Binder substitutions against a Pseudoalteromonas GIY-YIG domain-containing protein

The binder covered a mixed surface on this GIY-YIG domain-containing protein from Pseudoalteromonas: a helix bearing both charged and hydrophobic side chains, the neighbouring strands, and a helical stretch near the C-terminus.

Target sequence: MAINSSKQENNQADTPQAMWFVYIVQTRLGHWYIGISTDVLKRFEQHQLGRGAKNLRGKQPLTLVFSTPVGNRSEATKLEIALKKLTKKQKQTWCERHQQVNYQHQATMQLNFADLMPN

The starting design was an 83-residue minibinder with a glutamate-rich N-terminal loop and three helices.

Starting sequence: QEEEEEEEELEELAGLTEEEKRERKIRFFKRQAISFINRGPITEESFRQFLRDFIFVAISFGLSPETIRDLVRFLINLYRAAQ

Folding the sequences together gives this model.
Amino acid sequence: MAINSSKQENNQADTPQAMWFVYIVQTRLGHWYIGISTDVLKRFEQHQLGRGAKNLRGKQPLTLVFSTPVGNRSEATKLEIALKKLTKKQKQTWCERHQQVNYQHQATMQLNFADLMPN
Amino acid sequence: QEEEEEEEELEELAGLTEEEKRERKIRFFKRQAISFINRGPITEESFRQFLRDFIFVAISFGLSPETIRDLVRFLINLYRAAQ
Repeated sequence: MAINSSKQENNQADTPQAMWFVYIVQTRLGHWYIGISTDVLKRFEQHQLGRGAKNLRGKQPLTLVFSTPVGNRSEATKLEIALKKLTKKQKQTWCERHQQVNYQHQATMQLNFADLMPN
Repeated sequence: QEEEEEEEELEELAGLTEEEKRERKIRFFKRQAISFINRGPITEESFRQFLRDFIFVAISFGLSPETIRDLVRFLINLYRAAQ
């Protein structure tokens, strides 16, 4: 009985909790837009095609400059609101801190990009 | 508006295999690389900034180091060809 329960807990992956991301888009003129989504790739392409948020229409080309998994929708919404209160410089500092953490994690995974650069 | 998009995204992702999800990500990053390069002349500074963002975002989507290396090689090859 109990062992089958842990197998059924693994079946929770067949009905996964949605992973919500916070992401940041940079417009052609350098302005930053913050959003949340469970499928950032699809949402970003909607924005790029002019089918997304009204305040991004006409501001293409766009660049996806930041994305991070957060958790459930409530957690992602709270982070989105907190980030929207920051100035752009403060947002950049916050993102850089996250990039440094990810870079350190990448180095631990022994990812070496020097071998990939042509120079 | 975001609620309707949220539900559609969940349903679409649930129908994909892990390899299909990986291929969607690879296709996305290749498209972004091409889009960036096609914006016109690229300075070394803007390329380095794009590359940092490109790698960071790819890591956040759980791509393997090997896949990220392949994507970076693809981007660098496009950049050099555009010079």

All structures and binding changes described here were predicted computationally, and none was measured. Each variant was made from the best design so far, called the parent, and compared with it. Residues belong to the binder unless marked as the target's.

1. E5->W/V57->H sent computed binding sharply down. In the parent, loop residue E5 formed a salt bridge with target R43, and V57 in helix 2 rested against target L64 and F66. The variant had no reliable pose. Losing the charge pair or putting a polar ring on a hydrophobic patch could each have been responsible.

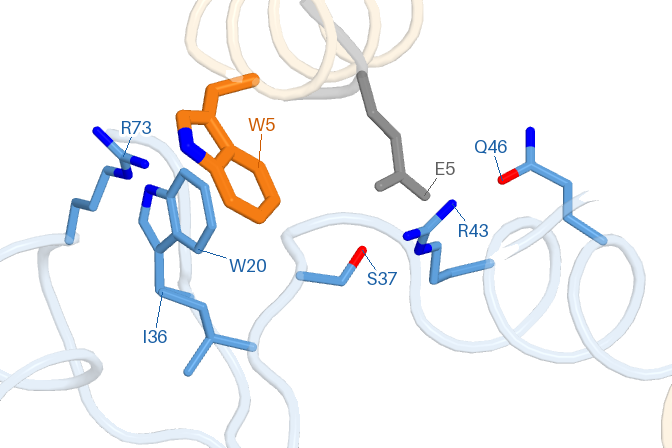
E5->W overlaid on the parent's pose, with the old side chain gray, the new one orange, and target residues including W20, R43 and R73 blue. These views use one predicted model apiece and draw its polar contacts as dashes; the text follows the consensus of the predictions, so the two can differ.

2. With F28->D/R52->K, computed binding fell steeply. F28 in helix 1 had nestled among target L41, F44, E45 and L64, while R52 in helix 2 had no stable partner. The variant could not be placed with confidence, but aspartate is the likelier culprit, since it would bring negative charge to a greasy site beside a glutamate.

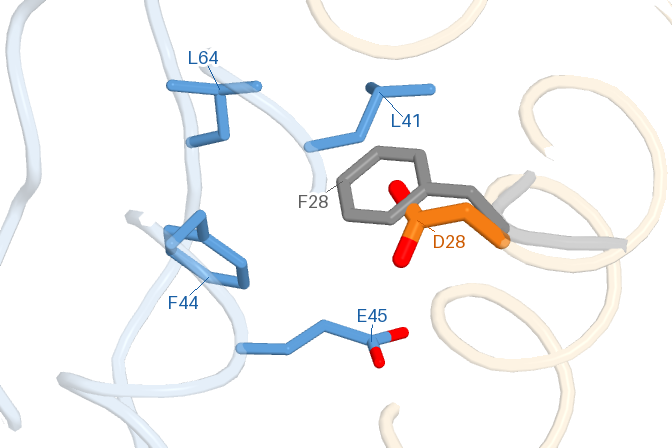
F28->D on the parent's pose, with target L41, F44, E45 and L64.

3. Computed binding dropped a long way with E9->S/R73->L. Loop residue E9 had hydrogen-bonded to target S37 and touched target D39, and the binder's R73 in helix 3 had only grazed target L116. Serine may have been too short to keep the hydrogen bond, though there was no trustworthy pose to check.

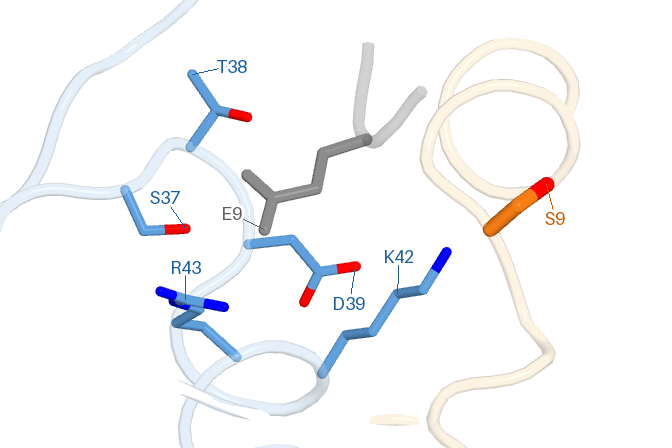
E9->S on the parent's pose, near target S37, T38 and D39.

4. E6->D/Q32->R lowered computed binding greatly. E6 in the loop had lain against target W20, and Q32 in helix 1 against target F44. A long, charged arginine might fit poorly beside that aromatic ring, but the pose was uncertain and neither substitution was tested alone.

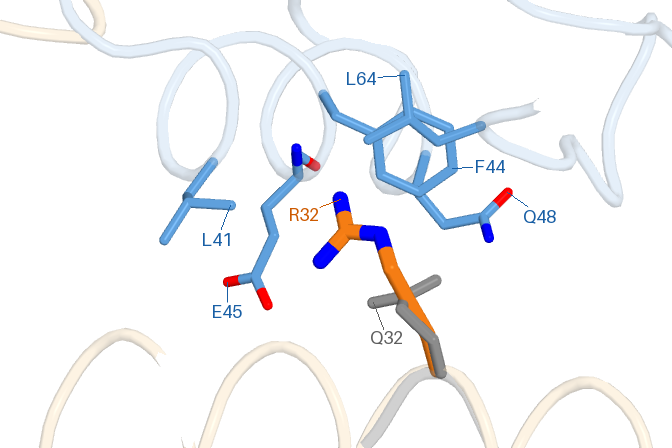
Q32->R on the parent's pose, near target F44, E45 and Q48.

5. For E6->W/K25->W, computed binding went far down. The parent's E6 contacted target W20, and K25 in helix 1 lay along target L41. Although both partners are hydrophobic, the tryptophans yielded no convincing complex, perhaps because rigid rings could not fit where flexible chains had.

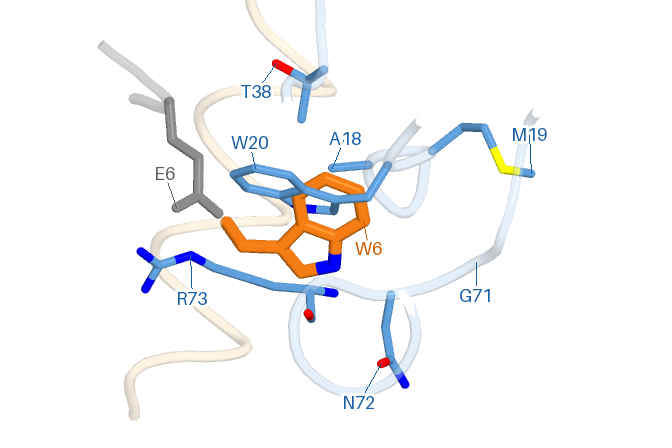
E6->W on the parent's pose, near target A18, W20 and R73.

6. The single substitution S60->Y cut computed binding severely. S60 in helix 2 had hydrogen-bonded to the backbone of target S67, on a strand. Tyrosine carries its hydroxyl much farther out, so it probably lost that bond and crowded the strand, which would explain why no dependable pose emerged.

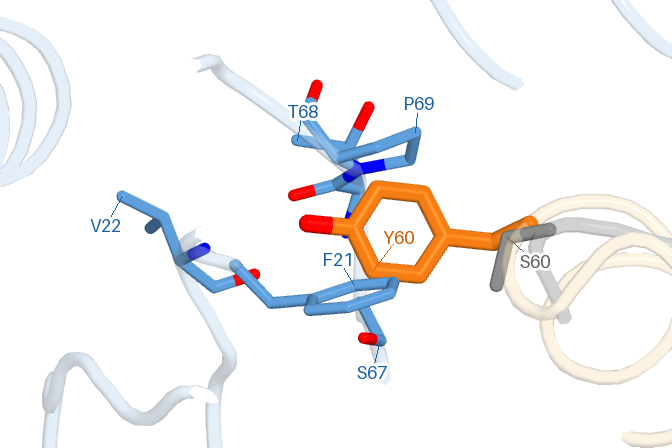
S60->Y on the parent's pose, near target F21, S67 and P69.

7. E6->L/E8->I brought a large fall in computed binding. In the parent's loop, E6 touched target W20 and E8 brushed target K42. The variant's placement was unresolved, and those modest contacts do not readily explain the loss, although removing two acids near basic target residues may have mattered.

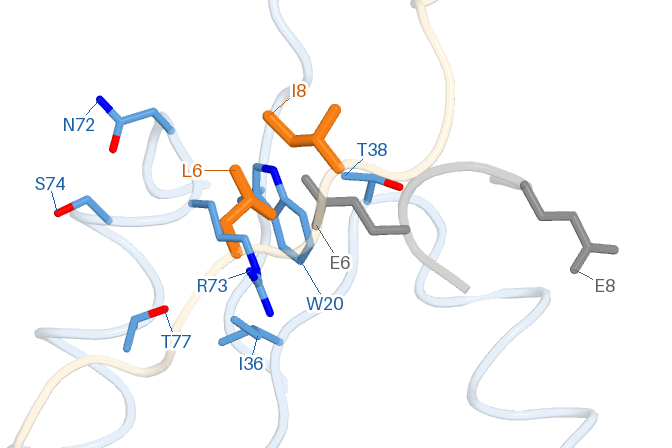
E6->L/E8->I on the parent's pose, near target W20, I36 and R73.

8. D53->N/R73->M left computed binding about the same. In helix 2, N53 kept the contact with target V65 and traded a hydrogen bond to target Q99 for one to the backbone of target L64. M73 settled against target L116, while L10 lost target T38 and V57 lost target F66. Gains and losses apparently cancelled, and the starting design remained the parent.

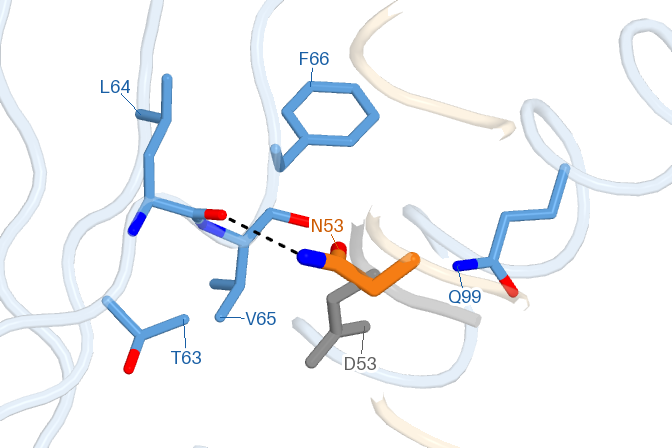
D53->N with target L64, V65 and Q99.

9. Computed binding went down heavily with R24->S/F61->L. R24 in helix 1 had formed a salt bridge with target D39, and F61 in helix 2 had sat among target F21, V40, L41 and S67. No credible pose remained. Serine cannot pair charges, and leucine may have underfilled the ring's site.

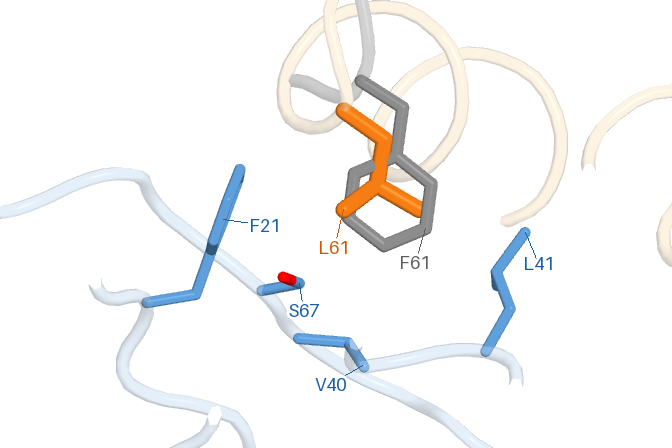
F61->L with target F21, V40, L41 and S67.

10. With E6->D/F56->G, computed binding went up, and this variant became the parent. The pose shifted, and D6 exchanged the old contact with target W20 for hydrogen bonds to target Y23 and H47 and a salt bridge to target R43, which E5 gave up. In helix 2, F56 had contacted target F66, H98, Q99 and N102. Glycine hardly reached the last of these, and I59 now leaned on it. Since E6->D also appeared in variant 4, either Q32->R did the damage there or the gain here depended on removing the ring.

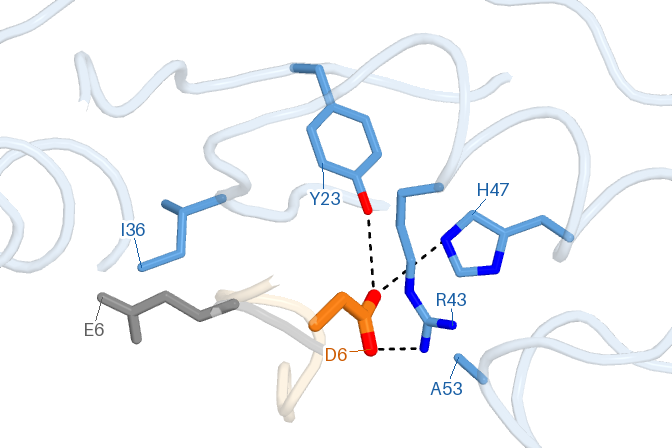
E6->D with the old binder overlaid on the new pose, near target Y23, R43 and H47.

11. R24->L/F61->K drove computed binding far down. As in variant 9, the substitutions removed both the salt bridge to target D39 and the ring lying against target F21, V40 and L41, and no reliable pose was found. Burying a lysine there would probably have added to the cost.

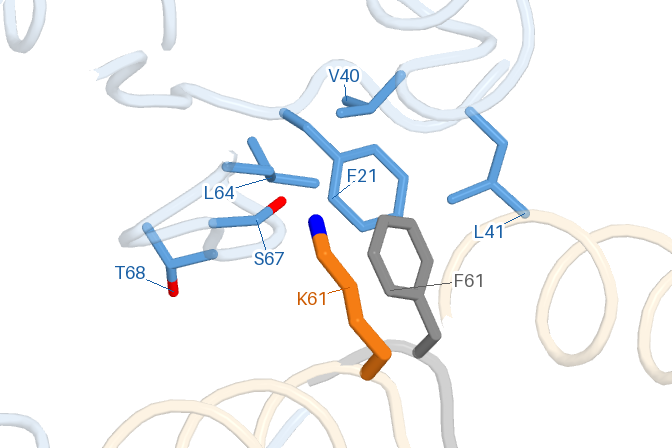
F61->K on the parent's pose, near target F21, V40 and L41.

12. After E3->L/I68->W, computed binding was much lower. In this parent, loop residue E3 only skimmed target K84, and I68 in helix 3 had no consistent target contact, so the contacts offer little explanation. Tryptophan may have disturbed the binder's own packing, but the variant's pose was too uncertain to tell.

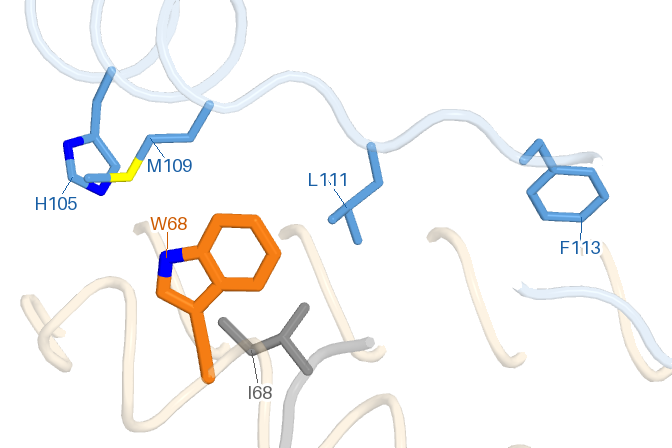
I68->W with target H105, M109, L111 and F113.

13. V72->A raised computed binding and was carried forward. V72 in helix 3 had touched target L116, whereas alanine made no lasting target contact. A lost contact does not explain a gain, though the smaller side chain might have let the helix sit more comfortably.

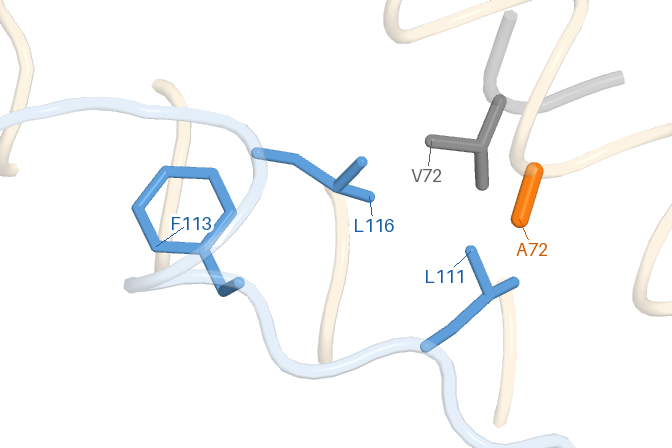
V72->A with target L111, F113 and L116.

14. R24->H on its own took computed binding sharply down. Histidine lost the salt bridge to target D39 and found no other partner. The pose shifted, and although D6 regained a salt bridge to target R43 and F61 a contact with target S67, these evidently did not compensate. Arginine's reach and charge therefore seem important, consistent with variants 9 and 11.

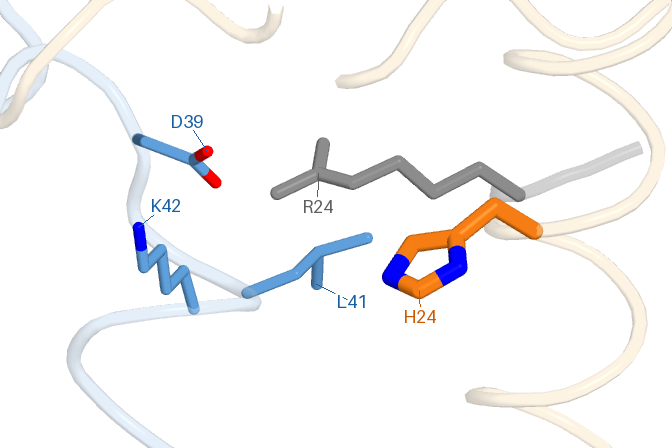
R24->H with target D39, L41 and K42.

15. Computed binding rose with I42->V/E44->R/R48->E, and all three were kept. Loop position 42 had no regular target contact before or after. In helix 2, R44 lay against target M117, which E44 had only grazed, while position 48 kept a faint touch on target F113 and lost one on target M117. As the pose shifted, I55 gained target L111 and R52 lost target Y103. Arginine's long aliphatic stem may suit methionine, but no substitution can be credited individually.

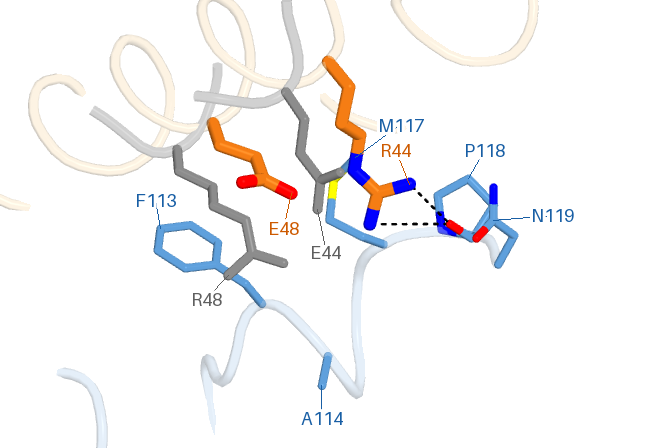
E44->R/R48->E with target F113, M117 and P118.

16. E9->D left computed binding essentially unchanged, and the parent was retained. By now E9 only brushed target T38, and the shorter aspartate made no persistent contact. Elsewhere, L13 picked up target D39 and R52 recovered target Y103. Side-chain length at position 9 seemed to matter little in this pose.

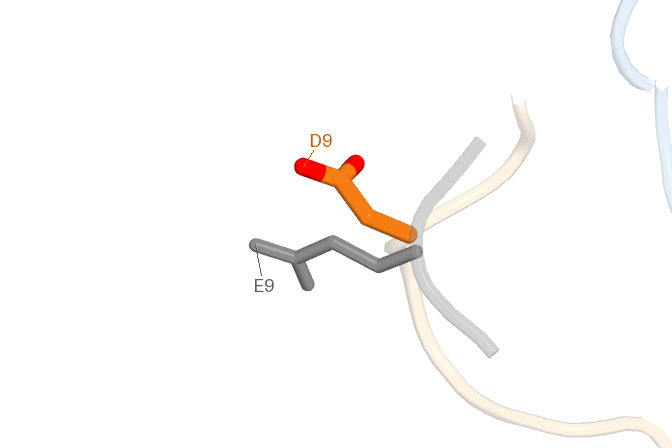
E9->D, with no target residue close enough to draw.

The best design was variant 15, with computed binding far above that of the start. It carried E6->D/I42->V/E44->R/R48->E/F56->G/V72->A.

Final sequence: QEEEEDEEELEELAGLTEEEKRERKIRFFKRQAISFINRGPVTRESFEQFLRDFIGVAISFGLSPETIRDLARFLINLYRAAQ

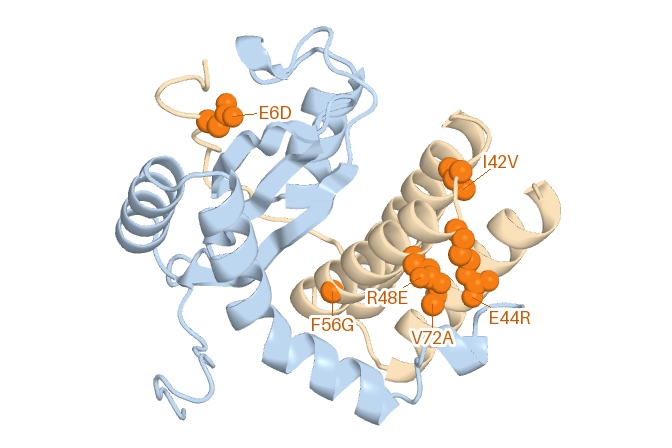
The final complex, with the target pale blue, the binder pale orange, and side chains that differ from the start as orange spheres.

Overall, the predictions favored a hydrophobic centre, with aromatic F28 and F61 on the patch around target F21, V40, L41 and F44, and nonpolar V57 on target L64 and F66, although these positions were only changed alongside others. The clearest evidence was for arginine at 24, paired with target D39, and a small hydrogen-bonding side chain at 60, beside the backbone of target S67. Alanine was preferred over valine at 72. In combination with other substitutions, the predictions also favored aspartate at 6 facing target R43, glycine at 56, and arginine at 44 against target M117. They disfavored variants that put polar or charged groups in the hydrophobic centre, stripped acids from the N-terminal loop, or introduced bulky rings, most clearly at position 60.